# Substitutions in a minibinder against a Shewanella DP-EP family protein

Target, a DP-EP family protein from Shewanella: MSALNNQETIINVIVTLENNQPIFSYTDENNNPRSGDVVMTENGLISYNLIDKTARGLAFVGAAFSTPFDSVIDQVQVVNNGSTLQLSDSDQVIGNTEFRLILSNSTPGFSSHLLLSPDPEVINRPS

Starting binder: QNIYEELAKYDKSFFKGFPQLFISMKIILEILKYQYEEAKKEGESKDELDFIQNGIDQLERELAQ

Co-folded model of the target and the binder:
Amino acid sequence: MSALNNQETIINVIVTLENNQPIFSYTDENNNPRSGDVVMTENGLISYNLIDKTARGLAFVGAAFSTPFDSVIDQVQVVNNGSTLQLSDSDQVIGNTEFRLILSNSTPGFSSHLLLSPDPEVINRPS
Amino acid sequence: QNIYEELAKYDKSFFKGFPQLFISMKIILEILKYQYEEAKKEGESKDELDFIQNGIDQLERELAQ
Repeated sequence: MSALNNQETIINVIVTLENNQPIFSYTDENNNPRSGDVVMTENGLISYNLIDKTARGLAFVGAAFSTPFDSVIDQVQVVNNGSTLQLSDSDQVIGNTEFRLILSNSTPGFSSHLLLSPDPEVINRPS
Repeated sequence: QNIYEELAKYDKSFFKGFPQLFISMKIILEILKYQYEEAKKEGESKDELDFIQNGIDQLERELAQ
């Protein structure tokens, strides 16, 4: 735990295929359903942990933002050999930012391309 | 190496000053369009082309808002 993180949010990202389409769902650490959205009221770290059930060898490669220069999120990192995407958020810029989790596939026999989640957003609020 | 990193070299100006992996949806749309054409040239199945097309359609809807 770094001294910079007063709020930590861990979300499991479960990806399945239904009718050859990726389906994203989210749980907290205890496997209770939740949204992928996060409300920040102080500086902290958001970790999305991949649970890949597609058999396509998925890994995080980053996040795509609709407004990439709005400074709501301070940093994006891929860790844990591609199975964790981390967003650092100082909660210094109040507002929301929409983004999509970006994954790649690497399974032999399938074309290599990017997959996107259908959500989420982060909302920074005053503490 | 992945195709995202190769294409992002051309378009780094979209996320200048960010650590890598911090990109715009517009850049991702261009990468998906590139991947669609490559899959088509390689004769990949309609199911795989449709899979890539669905991602393109999603981003076009979101960017039109």

All structures and binding effects described here were computed, and none was measured.

## Round 1: isoleucine 3 to tyrosine, glutamine 20 to glycine, glycine 55 to glutamine

With the starting binder as the baseline, these substitutions were predicted to raise affinity, and they were kept. Binder Gln20, in a loop, had only grazed target Val76, whereas Gly20 hydrogen-bonded to it backbone to backbone. Binder Gln55 added a hydrogen bond to the backbone of target Leu116, and position 3 made no lasting contact. Either bond may have helped, but neither was tested alone.

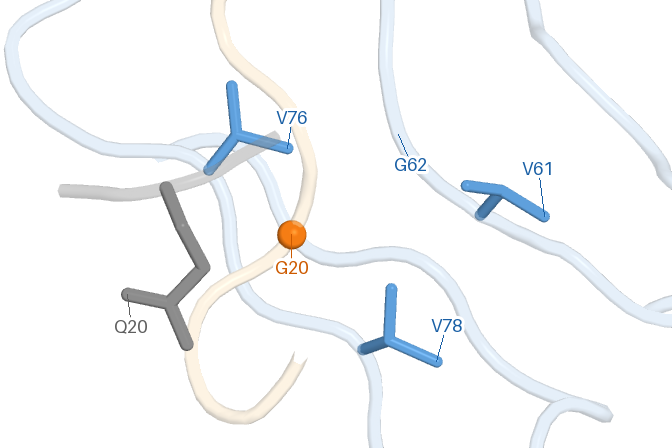
Glutamine 20 to glycine near target Val61 and Val76, with the old side chain gray, the new residue orange and target residues blue. Each close-up shows one of several predicted models, with close polar atoms joined by dashes; some don't hold up in repeat predictions, and the text doesn't count them.

## Round 2: glutamate 48 to lysine, leucine 59 to isoleucine

Carrying both substitutions, the binder was impaired in predicted binding relative to the best design so far, and they were dropped. Binder Glu48 had formed a salt bridge with target Arg56, while Lys48 merely brushed target Phe110 and His113. Position 59 made only faint contact either way, so the charge reversal was the likelier cause.

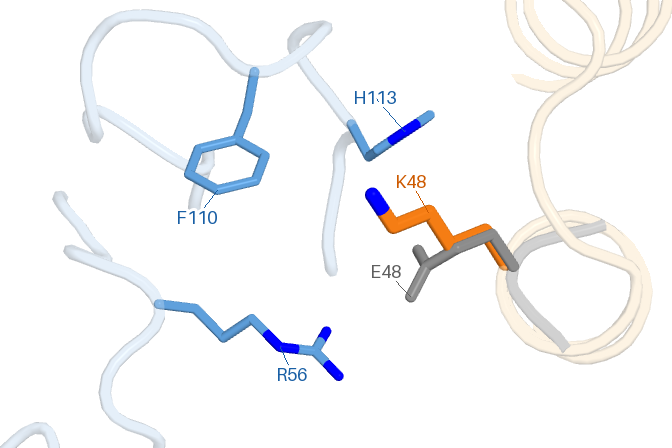
Glutamate 48 to lysine, with target Arg56, Phe110 and His113.

## Round 3: phenylalanine 51 to leucine

This substitution proved a large upgrade to predicted binding and was carried forward. In the binder's last helix, Leu51 retained phenylalanine's contacts with target Pro22 and Leu115 and added Asn20. Binder Gln55 now also rested against target Leu115. The smaller hydrophobic side chain probably let the helix settle more comfortably.

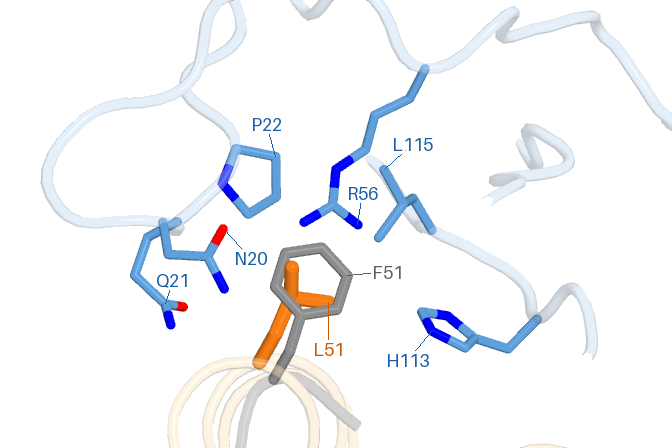
Phenylalanine 51 to leucine, with target Asn20, Pro22 and Leu115.

## Round 4: glutamate 44 to aspartate, glutamine 58 to aspartate

This variant and the best design so far were predicted to bind about equally, so neither substitution was kept. Binder loop residue 44 traded packing against target Phe110 for a hydrogen bond to Ser111. Binder residue 58 lost its contact with target Pro118 and found no steady replacement.

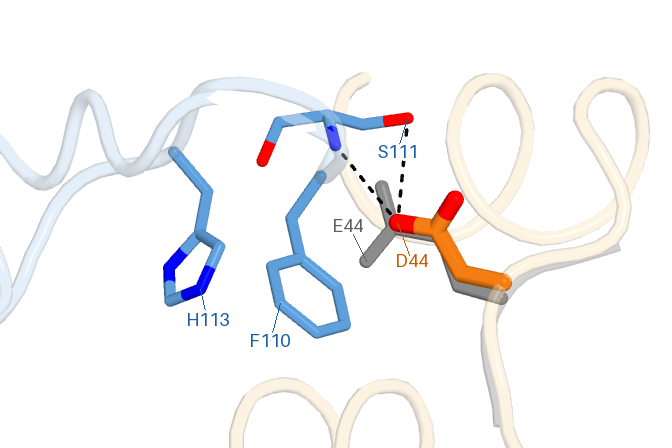
Glutamate 44 to aspartate, with target Phe110 and Ser111.

## Round 5: methionine 25 to lysine, glutamine 58 to aspartate

Our model estimated that this pair boosted binding, and both were kept. Binder Lys25 preserved methionine's packing against target Ala64, Phe65, Ser66 and Phe99 and added a hydrogen bond to Ser66, although its positive charge lay near target Arg100. Binder Asp58 left target Pro118 and formed a salt bridge with Arg100. That bridge had been absent in round 4, suggesting that the two substitutions cooperated.

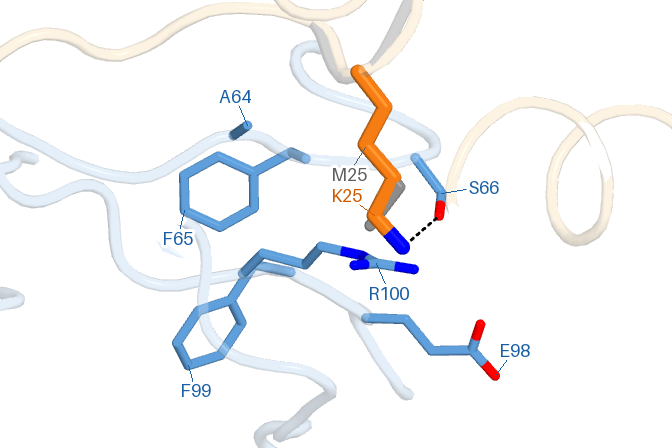
Methionine 25 to lysine, with target Phe65, Ser66, Phe99 and Arg100.

## Round 6: leucine 21 to methionine, leucine 51 to glutamine

Against the best design so far, these substitutions left predicted affinity near baseline and were set aside. Binder Met21 reproduced leucine's backbone bonds and its packing against target Val61 and Ile102. Binder Gln51 lost target Leu115 but kept Pro22 and hydrogen-bonded to the backbone of Asn20, perhaps an even exchange.

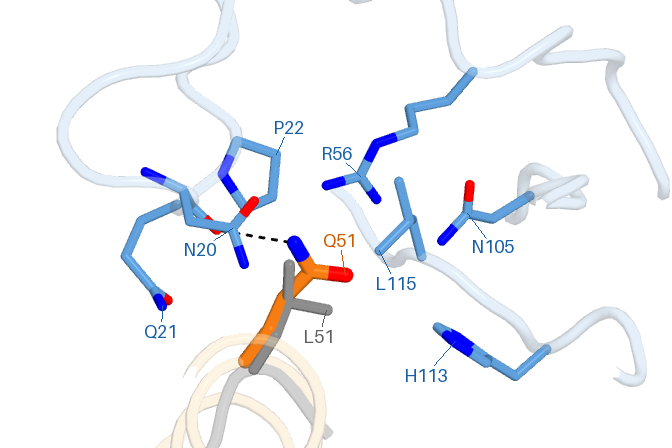
Leucine 51 to glutamine, with target Asn20, Pro22 and Leu115.

## Round 7: isoleucine 28 to leucine

With leucine here, the binder was essentially unchanged in predicted binding, and isoleucine stayed. Binder helix residue 28 still met target Ala64 and Leu116 but lost Ile102. Binder Ile23 took up that contact, which may have compensated.

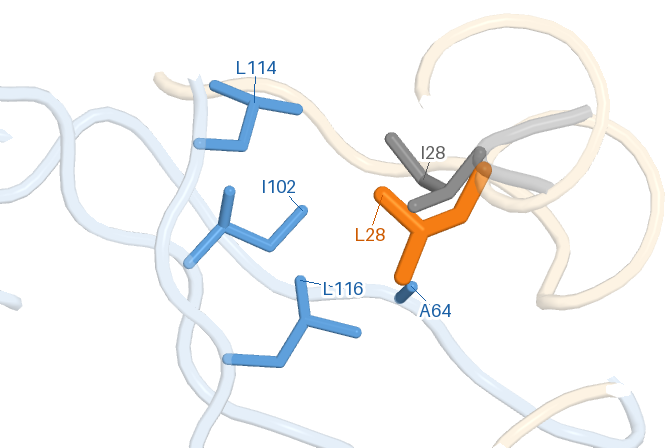
Isoleucine 28 to leucine, with target Ala64, Ile102 and Leu116.

## Round 8: leucine 59 to glutamate

This substitution was a large downgrade to predicted binding and was discarded. Binder Leu59 had packed against target Arg100, and Glu59 formed a salt bridge with it instead. Binder Asp58 and Glu62 already paired with that arginine, so another acid may have crowded negative charge while removing hydrophobic cover. Binder Lys25 and Ile28 also lost their contacts with target Phe99 and Ile102, respectively.

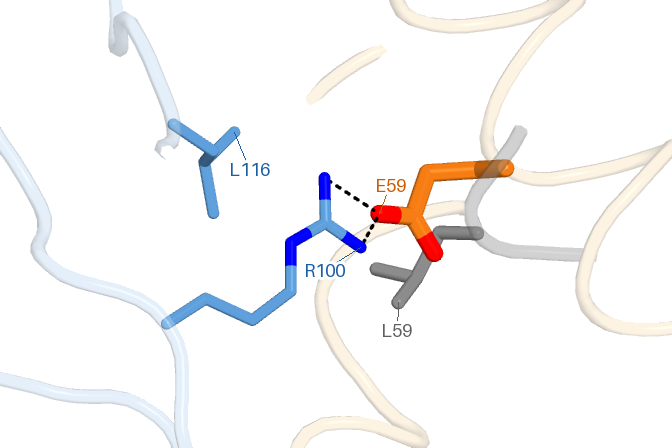
Leucine 59 to glutamate, with target Arg100 and Leu116.

## Round 9: lysine 9 to glutamine, phenylalanine 22 to isoleucine, glutamate 44 to aspartate

The variant was expected to bind about as well as the best design so far and was not adopted. In the binder's strand, Ile22 kept target Phe65 and Val76 but lost the ring's contacts with Pro68, Ile73 and Gln75. Binder Asp44 exchanged target Phe110 for hydrogen bonds to Ser111, and position 9 stayed clear of the target. A new backbone bond between binder Phe18 and target Val78 may have offset the lost packing.

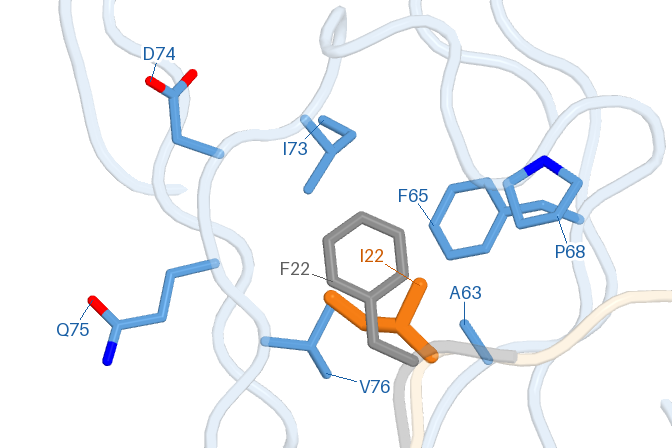
Phenylalanine 22 to isoleucine, with target Phe65, Pro68, Ile73, Gln75 and Val76.

## Round 10: phenylalanine 22 to alanine, aspartate 58 to glutamate

The model estimated that these substitutions diminished binding, so they were dropped. Binder Glu58 maintained the salt bridge with target Arg100, while binder Ala22 touched only target Phe65 and Val76. Isoleucine had reached the same residues, but alanine buries much less surface, a plausible cause that this pair could not isolate.

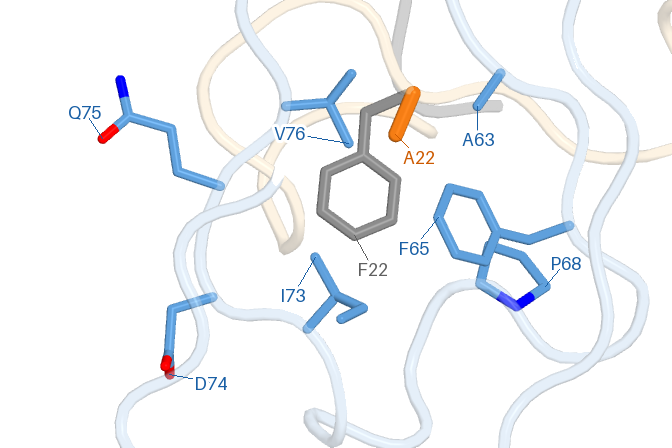
Phenylalanine 22 to alanine, with target Phe65, Pro68, Ile73 and Val76.

## Round 11: leucine 32 to threonine

Relative to the best design so far, this substitution held predicted affinity about level and was not retained. Binder Leu32 had only skimmed target Leu114 and Leu116, and Thr32 still skimmed Leu116. There was apparently little packing to lose.

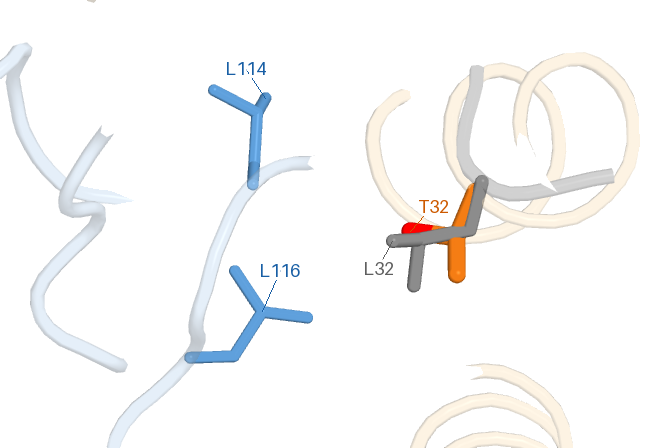
Leucine 32 to threonine, with target Leu114 and Leu116.

## Round 12: isoleucine 23 to valine, glycine 43 to phenylalanine

Carrying this pair, the binder showed no clear change in predicted binding, and neither was kept. Binder residue 23 held target Ala63 and Phe65 through backbone hydrogen bonds, which valine, another strand-favoring residue, preserved. Despite its bulk, binder Phe43 made only glancing contact with target Phe110, as glycine had.

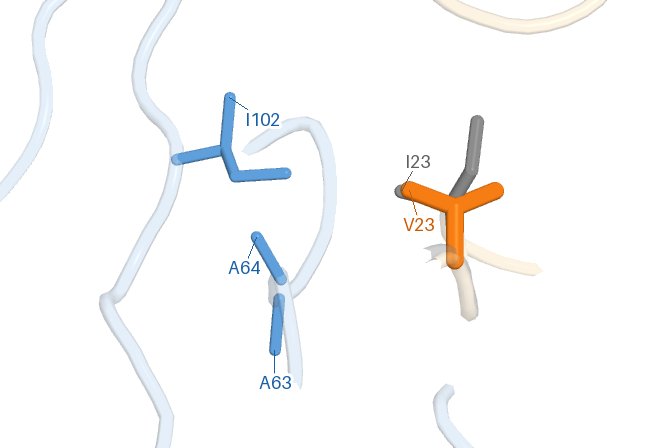
Isoleucine 23 to valine, with target Ala63, Ala64 and Ile102.

## Round 13: lysine 25 to arginine, glutamate 42 to isoleucine

Together these were a severe downgrade to predicted binding and were discarded. Binder Arg25 lost the hydrogen bond to target Ser66, bonded to the backbones of Ala64 and Phe99, and pressed against the like-charged Arg100. Binder Ile42 gave up glutamate's packing against target Phe110 and, lacking a polar group, its hydrogen bonds to Ser111. Either change could have been responsible.

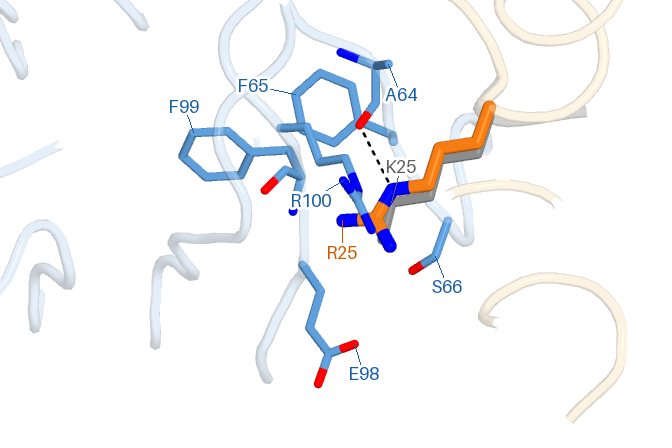
Lysine 25 to arginine, with target Ala64, Ser66, Phe99 and Arg100.

## Round 14: glutamate 44 to aspartate

This variant and the best design so far were modelled as binding about the same, and glutamate stayed. Binder Asp44 again swapped packing against target Phe110 for hydrogen bonds to Ser111. Tested alone, the two ways of holding this target loop appeared interchangeable.

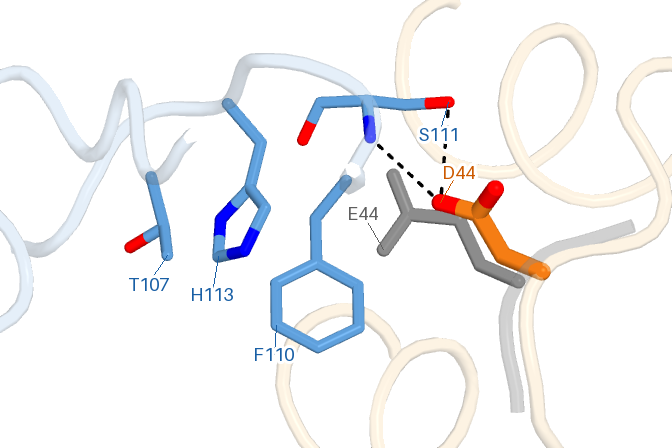
Glutamate 44 to aspartate, with target Phe110 and Ser111.

## Round 15: lysine 12 to valine, phenylalanine 22 to isoleucine, isoleucine 28 to leucine

Our model estimated that this combination weakened binding, and it was dropped. Binder Val12 gained contacts with target Ser112 and Leu114 that lysine had lacked. Binder Ile22 again lost target Pro68, Ile73 and Gln75, and binder Leu28 lost target Ile102. Each had been tolerated in separate rounds, so their losses may have accumulated, or valine may have carried a cost that its contacts did not reveal.

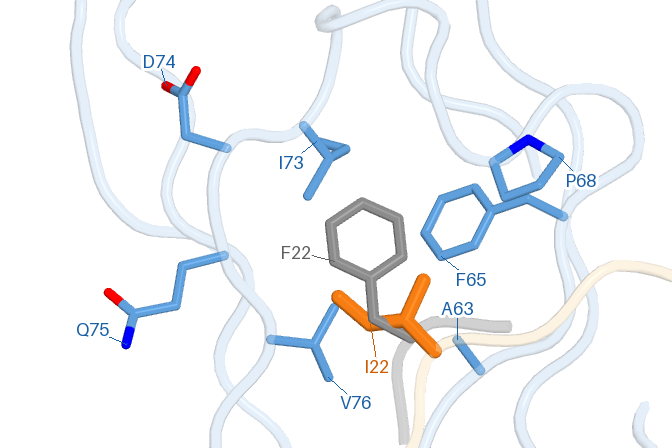
Phenylalanine 22 to isoleucine, with target Phe65, Pro68, Ile73 and Gln75.

## Round 16: alanine 39 to glutamine, glutamate 48 to aspartate, aspartate 58 to tryptophan

With the best design so far as the baseline, these substitutions sharply lowered predicted affinity and were discarded. Binder Gln39 reached target Ser111, Ser112 and His113, which alanine had not, and binder Asp48 kept the salt bridge with target Arg56. Binder Trp58 lay against target Arg100, Ser117 and Pro118 but could not pair with the arginine's charge. That loss was a plausible cause, though it was not isolated.

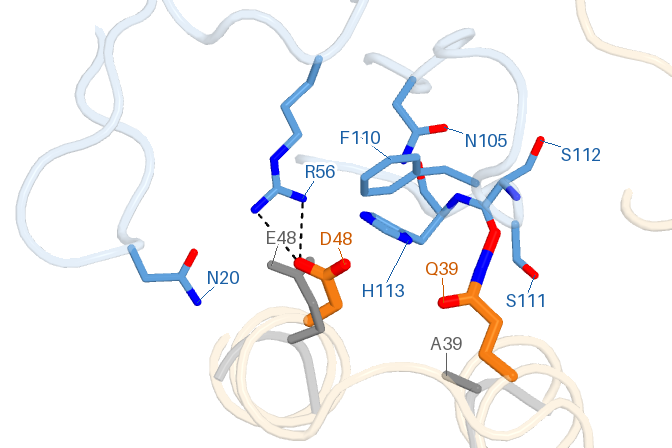
Glutamate 48 to aspartate and alanine 39 to glutamine, with target Arg56, Ser111, Ser112 and His113.

## The final design and what the target wants

The best design overall came from round 5. It carried Tyr3, Gly20, Lys25, Leu51, Gln55 and Asp58, and was predicted to bind far better than the starting binder, with a confidently modelled interface.

Final binder: QNYYEELAKYDKSFFKGFPGLFISKKIILEILKYQYEEAKKEGESKDELDLIQNQIDDLERELAQ

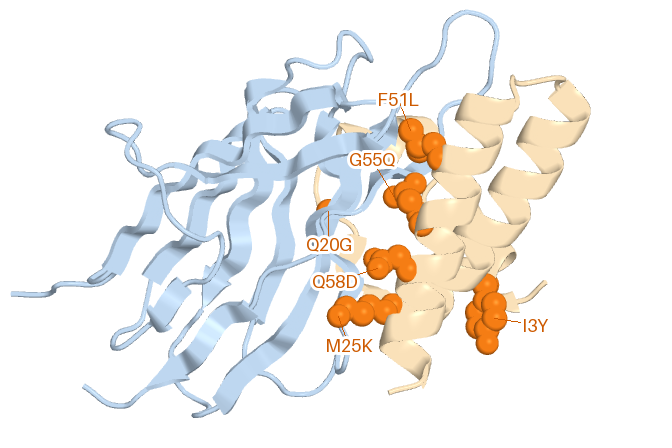
The final complex, with the target pale blue, the binder pale orange and side chains that differ from the start as orange spheres.

The predictions favored backbone pairing from binder Gly20 through Lys25 with target Val76, Val61, Ala63 and Phe65. Hydrophobic side chains suited binder positions 21, 22, 23 and 28, with phenylalanine reaching furthest at 22. Leucine clearly outperformed phenylalanine at 51, beside target Pro22 and Leu115, while binder Gln55 bonded to the neighboring target backbone.

Around target Arg100, the predictions favored binder Asp58 together with Lys25, and a hydrophobic Leu59. They also supported an acid at binder position 48 facing target Arg56, and Glu42 beside target Ser111. Binder positions 32 and 44 tolerated the replacements tried.

The clearest thing to avoid was glutamate at binder position 59, despite its new salt bridge. Alanine at 22, arginine at 25, isoleucine at 42, lysine at 48 and tryptophan at 58 all appeared in designs with weaker predicted binding, though always alongside other substitutions.